# Single edits in a minibinder against an archaeal cupin domain-containing protein

The target is a cupin domain-containing protein from Candidatus Bathyarchaeota archaeon.

Target sequence: MGENGLKPFLVDVSRIVERRSPPPLSGRYVKIILDASERKIPLNLLIFRYEQHQEGPWHKHEESAEIYFTLRGVGTVKFDEVEYEVKPMSVLYIPPNTMHQPCNYRDDDWIFIAIFVPPINLNEVKKWKIETYEGSNDQ

Starting binder sequence: MAEGIEIEIRDFDLDDVGDLRVRVYIDEDGNFQAVLQNPDGRFRFRLILPEEAWKAALKKAEELS

Structure prediction before any mutation:
Amino acid sequence: MGENGLKPFLVDVSRIVERRSPPPLSGRYVKIILDASERKIPLNLLIFRYEQHQEGPWHKHEESAEIYFTLRGVGTVKFDEVEYEVKPMSVLYIPPNTMHQPCNYRDDDWIFIAIFVPPINLNEVKKWKIETYEGSNDQ
Amino acid sequence: MAEGIEIEIRDFDLDDVGDLRVRVYIDEDGNFQAVLQNPDGRFRFRLILPEEAWKAALKKAEELS
């Protein structure tokens, strides 16, 4: 409610840990780049990586719009009556309260930005297993 | 969408997603900006929310927490 509480800031994507989804959709990885619960900002910004042949959930967000911007690879986003193939440079707008399913049917990674306006609660995503680059052990 | 969310994209020449930096600020006109950019600036994705839109979104986010 105050005038302007936001000071500018910068996030280096290379410093953000990747988190892996639990089964059954465990070929999904996420970097939480902008988290509204940690900063006073009007959106969340995530970078997802779907491994080859990984389907996502059939779901919706009642009050939040979602924007996908594909950085690498090719995804397929399904809706009730239509599906769209999204390639690098593709912007896909998903209105609030719209059922959709993001999927990767290709043989390589699909990497995309997902933006939520207004932000959604990220508590479940924050429980995804943090992946270490070095894989220090299998335990 | 044209009234609330603006997206500007500059030439796509992205070698490594991990090289991206994300800048966040309120511009001179009071708009919220989130800008993803690689170090040399040849790739840029800019999301702009006008003042009324981002303040409404922020208020709604606070109601959900």

All structures and outcomes described here are computed predictions, and none rests on a binding measurement.

## Mutant 1: aspartate 16 to arginine

Changing binder aspartate 16 to arginine is computed to be neutral, and the starting design remains the running best. Both side chains only graze target Arg72 from this loop position, which may be why reversing the charge matters so little.

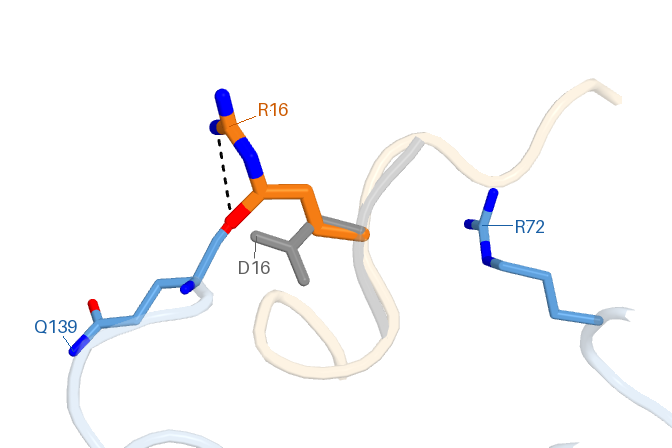
Aspartate 16 to arginine near target Arg72 and Gln139, with the old side chain in gray, the new one in orange and target residues in blue. In every panel, a dashed line is a polar contact in that particular model; a bond that most other predictions lack is treated as absent in the text.

## Mutant 2: glycine 18 to aspartate

The edit of glycine 18 to aspartate is predicted to stabilize the complex, and this mutant becomes the running best. The loop glycine offers only a backbone hydrogen bond to target Ser14. Aspartate keeps that bond, rests against Ser14 and forms a salt bridge with target Lys31. A polar side chain within reach of these residues plausibly supplies the gain, although binder Ile9 loses contact with target Met89.

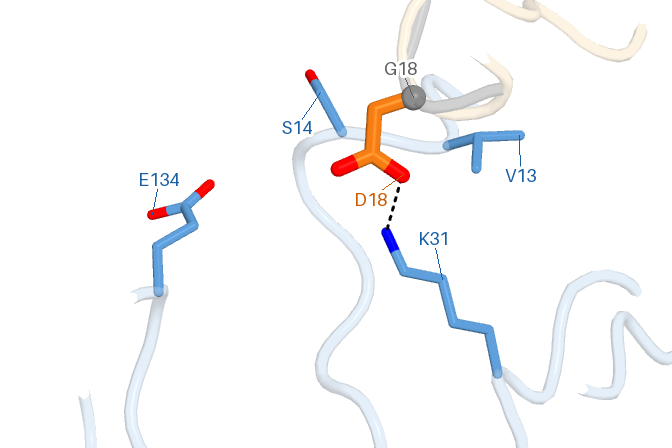
Glycine 18 to aspartate, with target Val13, Ser14, Lys31 and Glu134.

## Mutant 3: phenylalanine 32 to glutamine

Changing phenylalanine 32 to glutamine, in the binder's third strand, is computed to be unfavorable. The aromatic ring lies against target Leu6, Ile41, Pro42 and Leu43, whereas glutamine retains only Pro42. A polar amide seems a poor substitute in this hydrophobic patch, even with a new salt bridge between binder Arg21 and target Asp12.

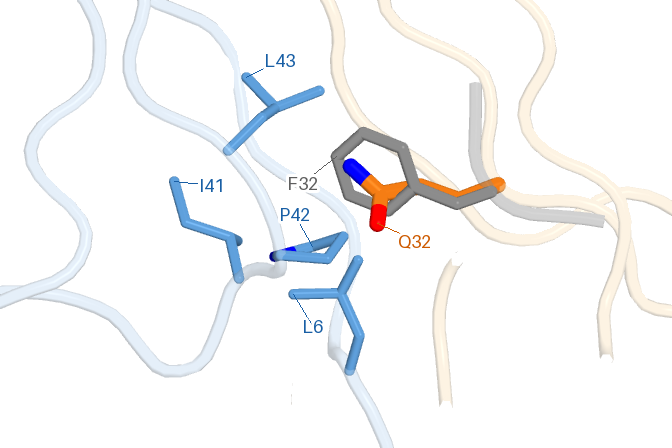
Phenylalanine 32 to glutamine, with target Leu6, Ile41, Pro42 and Leu43.

## Mutant 4: arginine 23 to leucine

Predicted stability is essentially unchanged by arginine 23 to leucine, so the edit is not retained. Either residue leans on target Leu10 from the binder's second strand, suggesting that this contact needs only the hydrocarbon part of the side chain.

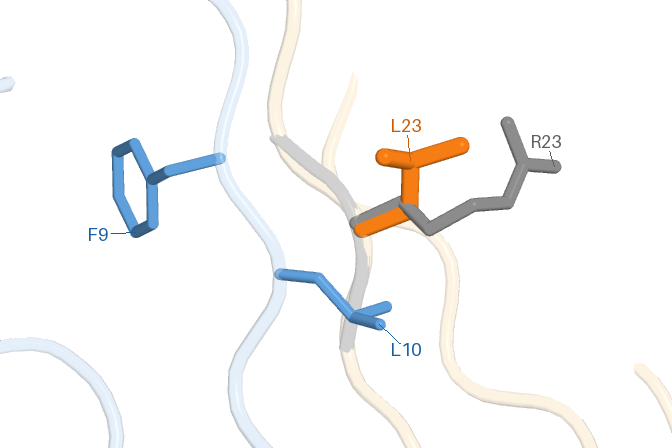
Arginine 23 to leucine, with target Phe9 and Leu10.

## Mutant 5: aspartate 18 to asparagine

The edit of aspartate 18 to asparagine is computed to be neutral, and aspartate stays. Asparagine still touches target Ser14, though without the backbone hydrogen bond, and a hydrogen bond to target Lys31 replaces the salt bridge. The earlier gain therefore seems to depend on a polar side chain reaching these residues more than on negative charge.

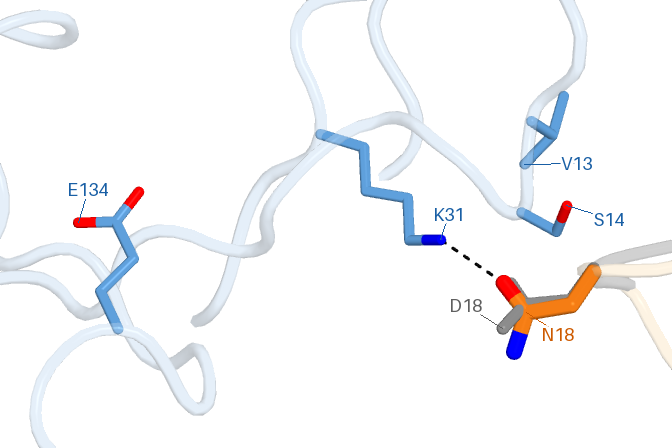
Aspartate 18 to asparagine, with target Val13, Ser14, Lys31 and Glu134.

## Mutant 6: phenylalanine 12 to isoleucine

Changing phenylalanine 12 to isoleucine is predicted to destabilize the complex. From a binder loop, the ring reaches target Phe69, Leu71, Pro88 and Met89, while isoleucine makes no lasting contact with the target. Binder Ile9 regains Met89, but hydrophobicity without the reach and flat face of the ring is apparently insufficient.

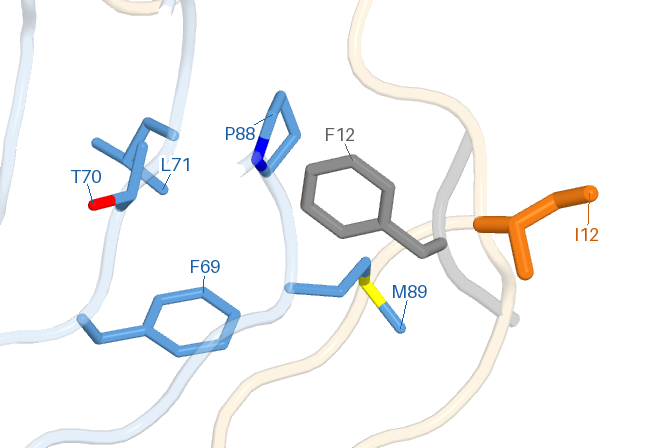
Phenylalanine 12 to isoleucine, with target Phe69, Leu71, Pro88 and Met89.

## Mutant 7: isoleucine 9 to valine

Isoleucine 9 to valine, in the binder's first strand, has no appreciable predicted effect and is set aside. Valine preserves the contact with target Phe69 and also meets Met89. Both residues are β-branched and suit a strand, and the extra carbon of isoleucine appears dispensable.

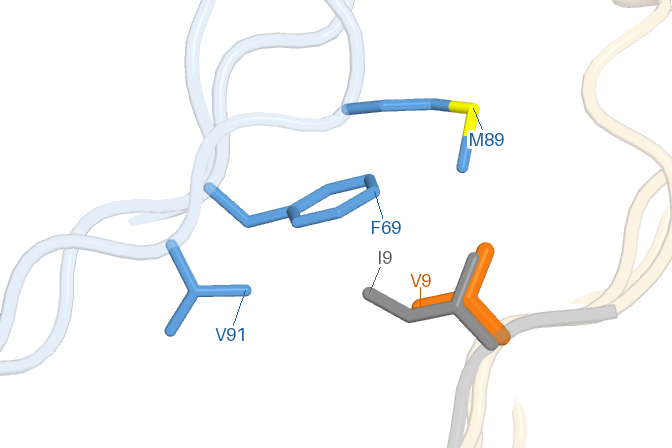
Isoleucine 9 to valine, with target Phe69, Met89 and Val91.

## Mutant 8: tyrosine 25 to phenylalanine

The second-strand edit of tyrosine 25 to phenylalanine is computed to be neutral, leaving the running best unchanged. Each ring sits against target Pro8, so the tyrosine hydroxyl probably contributes little.

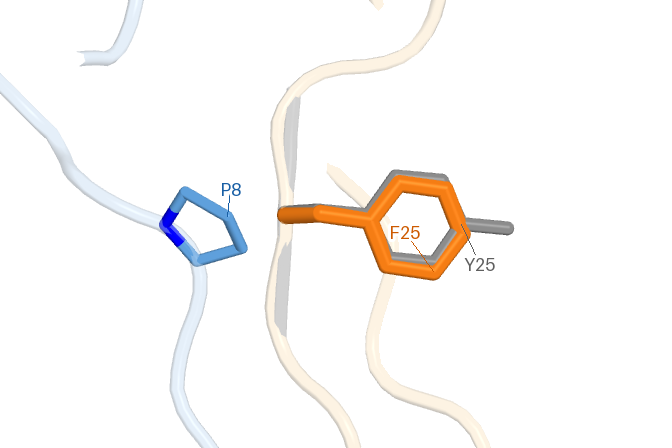
Tyrosine 25 to phenylalanine, with target Pro8.

## Mutant 9: valine 24 to methionine

Changing valine 24 to methionine is computed to be unfavorable. In the binder's second strand, valine makes a backbone hydrogen bond with target Phe9 and nestles against Phe9 and Leu34. Methionine keeps the Phe9 interactions but loses Leu34. Contacts also shift elsewhere, with binder Trp54 gaining target Leu6 and binder Ile5 losing target Val117. The longer, flexible side chain may fit poorly where the strands pair.

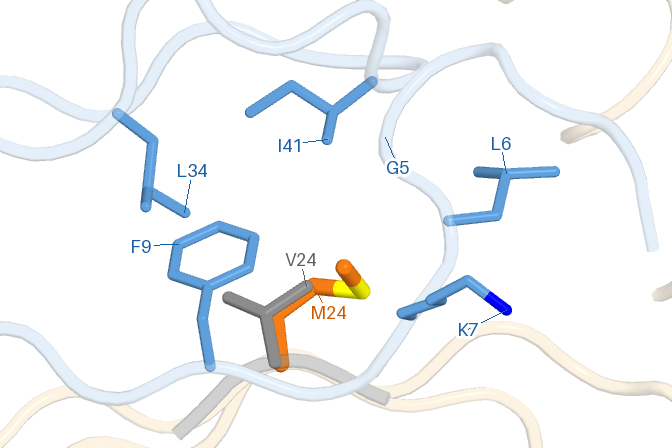
Valine 24 to methionine, with target Leu6, Phe9, Leu34 and Ile41.

## Mutant 10: alanine 61 to leucine

Alanine 61 to leucine, in the binder's helix, leaves predicted stability about the same and is not carried forward. Leucine adds target Ala36 and Lys40 to the existing contact with Pro119. Binder Leu58 loses Lys40, however, so the added bulk may partly just redistribute the packing.

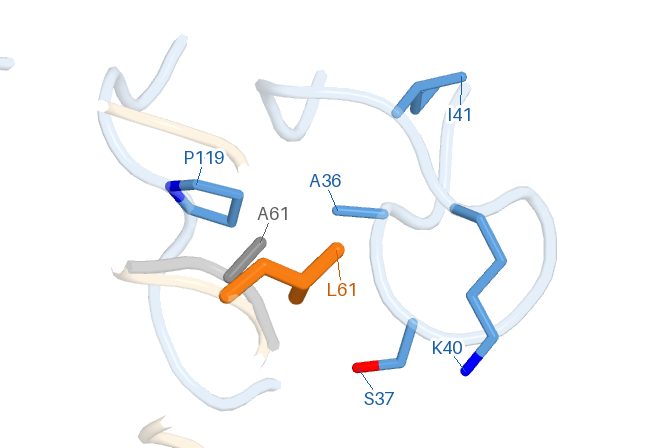
Alanine 61 to leucine, with target Ala36, Lys40 and Pro119.

## Mutant 11: leucine 49 to isoleucine

The edit of leucine 49 to isoleucine is computed to be neutral, and leucine stays. This fourth-strand side chain exchanges target Pro42 for Val117, apparently an even trade of one nonpolar contact for another.

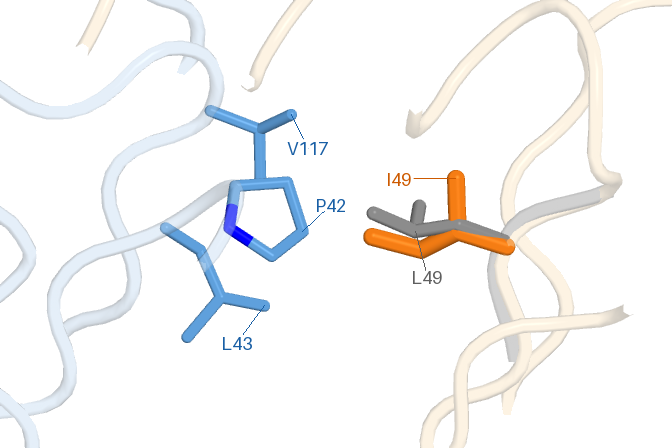
Leucine 49 to isoleucine, with target Pro42, Leu43 and Val117.

## Mutant 12: glutamate 51 to tryptophan

Changing glutamate 51 to tryptophan is predicted to destabilize the complex. Neither residue makes a persistent contact with the target from this helix position. Elsewhere, binder Ile9 gains target Met89 and binder Leu49 gains target Val117, so the contacts do not explain the result.

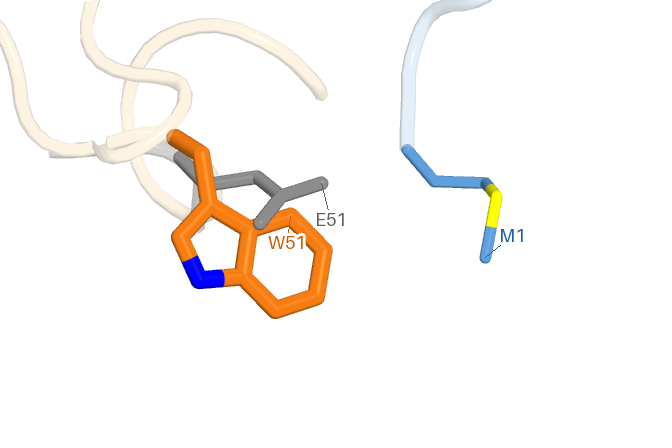
Glutamate 51 to tryptophan, with target Met1.

## Mutant 13: aspartate 16 to asparagine

No clear change is predicted for aspartate 16 to asparagine, and the running best stands. The loop residue again only brushes target Arg72, while binder Arg21 gains a salt bridge with target Asp12. With negative, positive and uncharged side chains faring alike, charge seems unimportant at position 16.

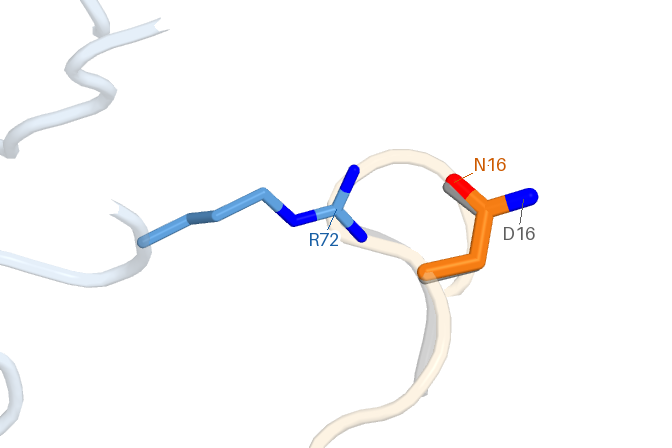
Aspartate 16 to asparagine, with target Arg72.

## Mutant 14: leucine 58 to asparagine

The helix edit of leucine 58 to asparagine is computed to be unfavorable. Leucine covers target Lys40, Ile41 and Pro42, whereas asparagine keeps only Ile41. Binder Ala61 also loses target Pro119. The polar side chain probably seats the helix less well on this loop, despite new contacts from binder Leu64 to target Ser37 and from binder Arg21 to target Asp12.

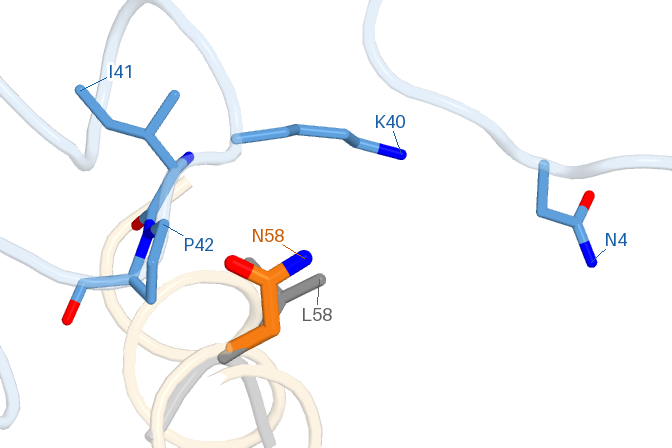
Leucine 58 to asparagine, with target Lys40, Ile41 and Pro42.

## Mutant 15: phenylalanine 32 to threonine

Changing phenylalanine 32 to threonine is predicted to destabilize the complex strongly. Like glutamine, threonine holds only target Pro42 and gives up Leu6, Ile41 and Leu43, although binder Leu49 now reaches Leu43. Binder Arg21 also shifts from target Leu10 to Asp12. Both substitutions point to a need for a large nonpolar side chain in the third strand, and the smaller threonine may leave more of the space unfilled.

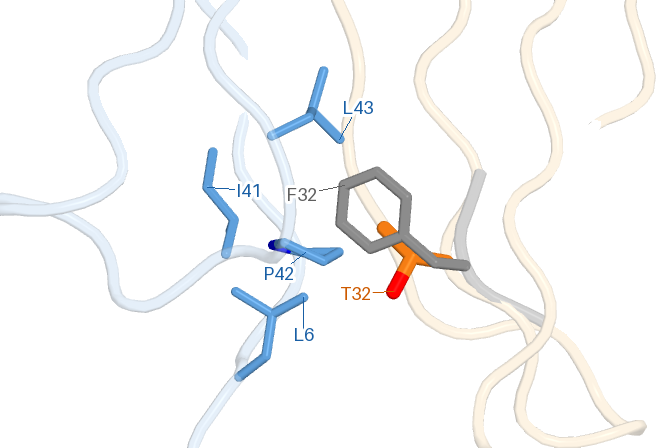
Phenylalanine 32 to threonine, with target Leu6, Ile41, Pro42 and Leu43.

## Mutant 16: arginine 44 to isoleucine

The edit of arginine 44 to isoleucine is computed to be favorable, and this mutant becomes the running best. The fourth-strand arginine has no sustained target contact, while isoleucine lightly touches target Phe69 and Leu71. Binder Ile9 and Asp11 gain target Met89, and binder Leu20 replaces Leu14 against target Leu71. Binder Ile5 and Leu36 lose target Val117 and Leu45, respectively. The direct contacts are too slight to explain the gain clearly, but a nonpolar, strand-favoring residue may help this region settle against the hydrophobic surface.

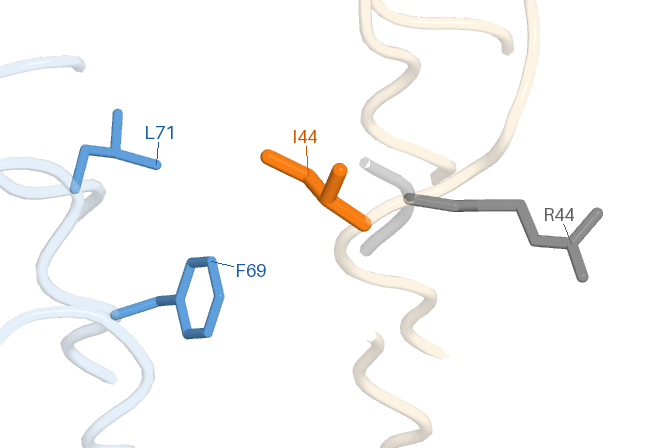
Arginine 44 to isoleucine, with target Phe69 and Leu71.

## Mutant 17: isoleucine 9 to valine

With Ile44 now in the binder, isoleucine 9 to valine is again computed to be neutral and is not retained. Valine keeps target Phe69 but loses Met89, while binder Ile44 sits more firmly against Phe69. These changes may offset each other.

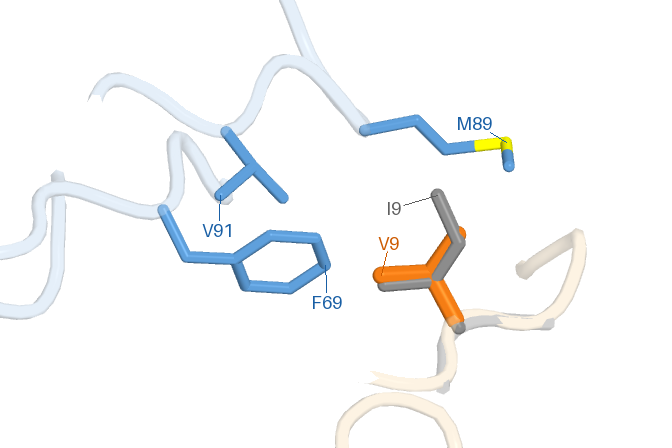
Isoleucine 9 to valine, with target Phe69, Met89 and Val91.

## Final design

The best design overall is mutant 16, which carries glycine 18 to aspartate and arginine 44 to isoleucine. It is computed to be far more favorable than the starting design, and its interface is predicted with confidence.

Final binder sequence: MAEGIEIEIRDFDLDDVDDLRVRVYIDEDGNFQAVLQNPDGRFIFRLILPEEAWKAALKKAEELS

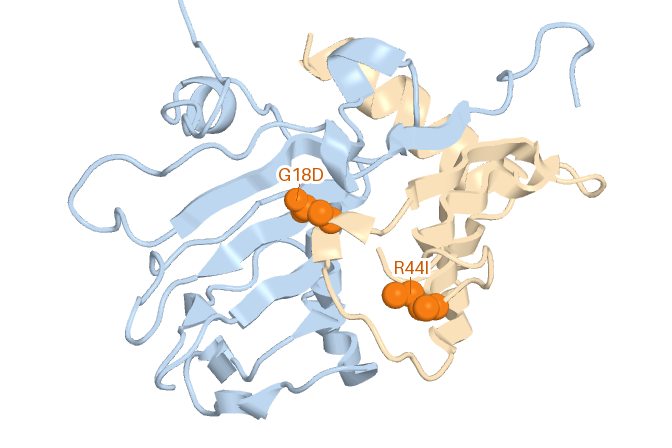
The final complex, with the target in pale blue, the binder in pale orange and the side chains that differ from the start as orange spheres.

## What the target wants from a binder

The predictions favor a binder that pairs its backbone with target Phe9, Val11, Val13 and Ser14 and covers the neighboring hydrophobic surfaces. They favor aromatic rings at binder position 32, against target Leu6 and Ile41 to Leu43, and at position 12, against target Phe69, Leu71, Pro88 and Met89. Compact valine suits binder position 24, and leucine at 58 seats the helix on target Lys40 to Pro42.

The predicted gains come from a short polar side chain at binder position 18, where aspartate or asparagine reaches target Lys31, and from isoleucine in place of arginine at 44. Binder positions 9, 16, 23, 25, 49 and 61 tolerate the substitutions tried without clear benefit.

The predictions argue against smaller polar residues at binder positions 32 and 58, isoleucine at 12, methionine at 24 and, for reasons that remain unclear, tryptophan at 51.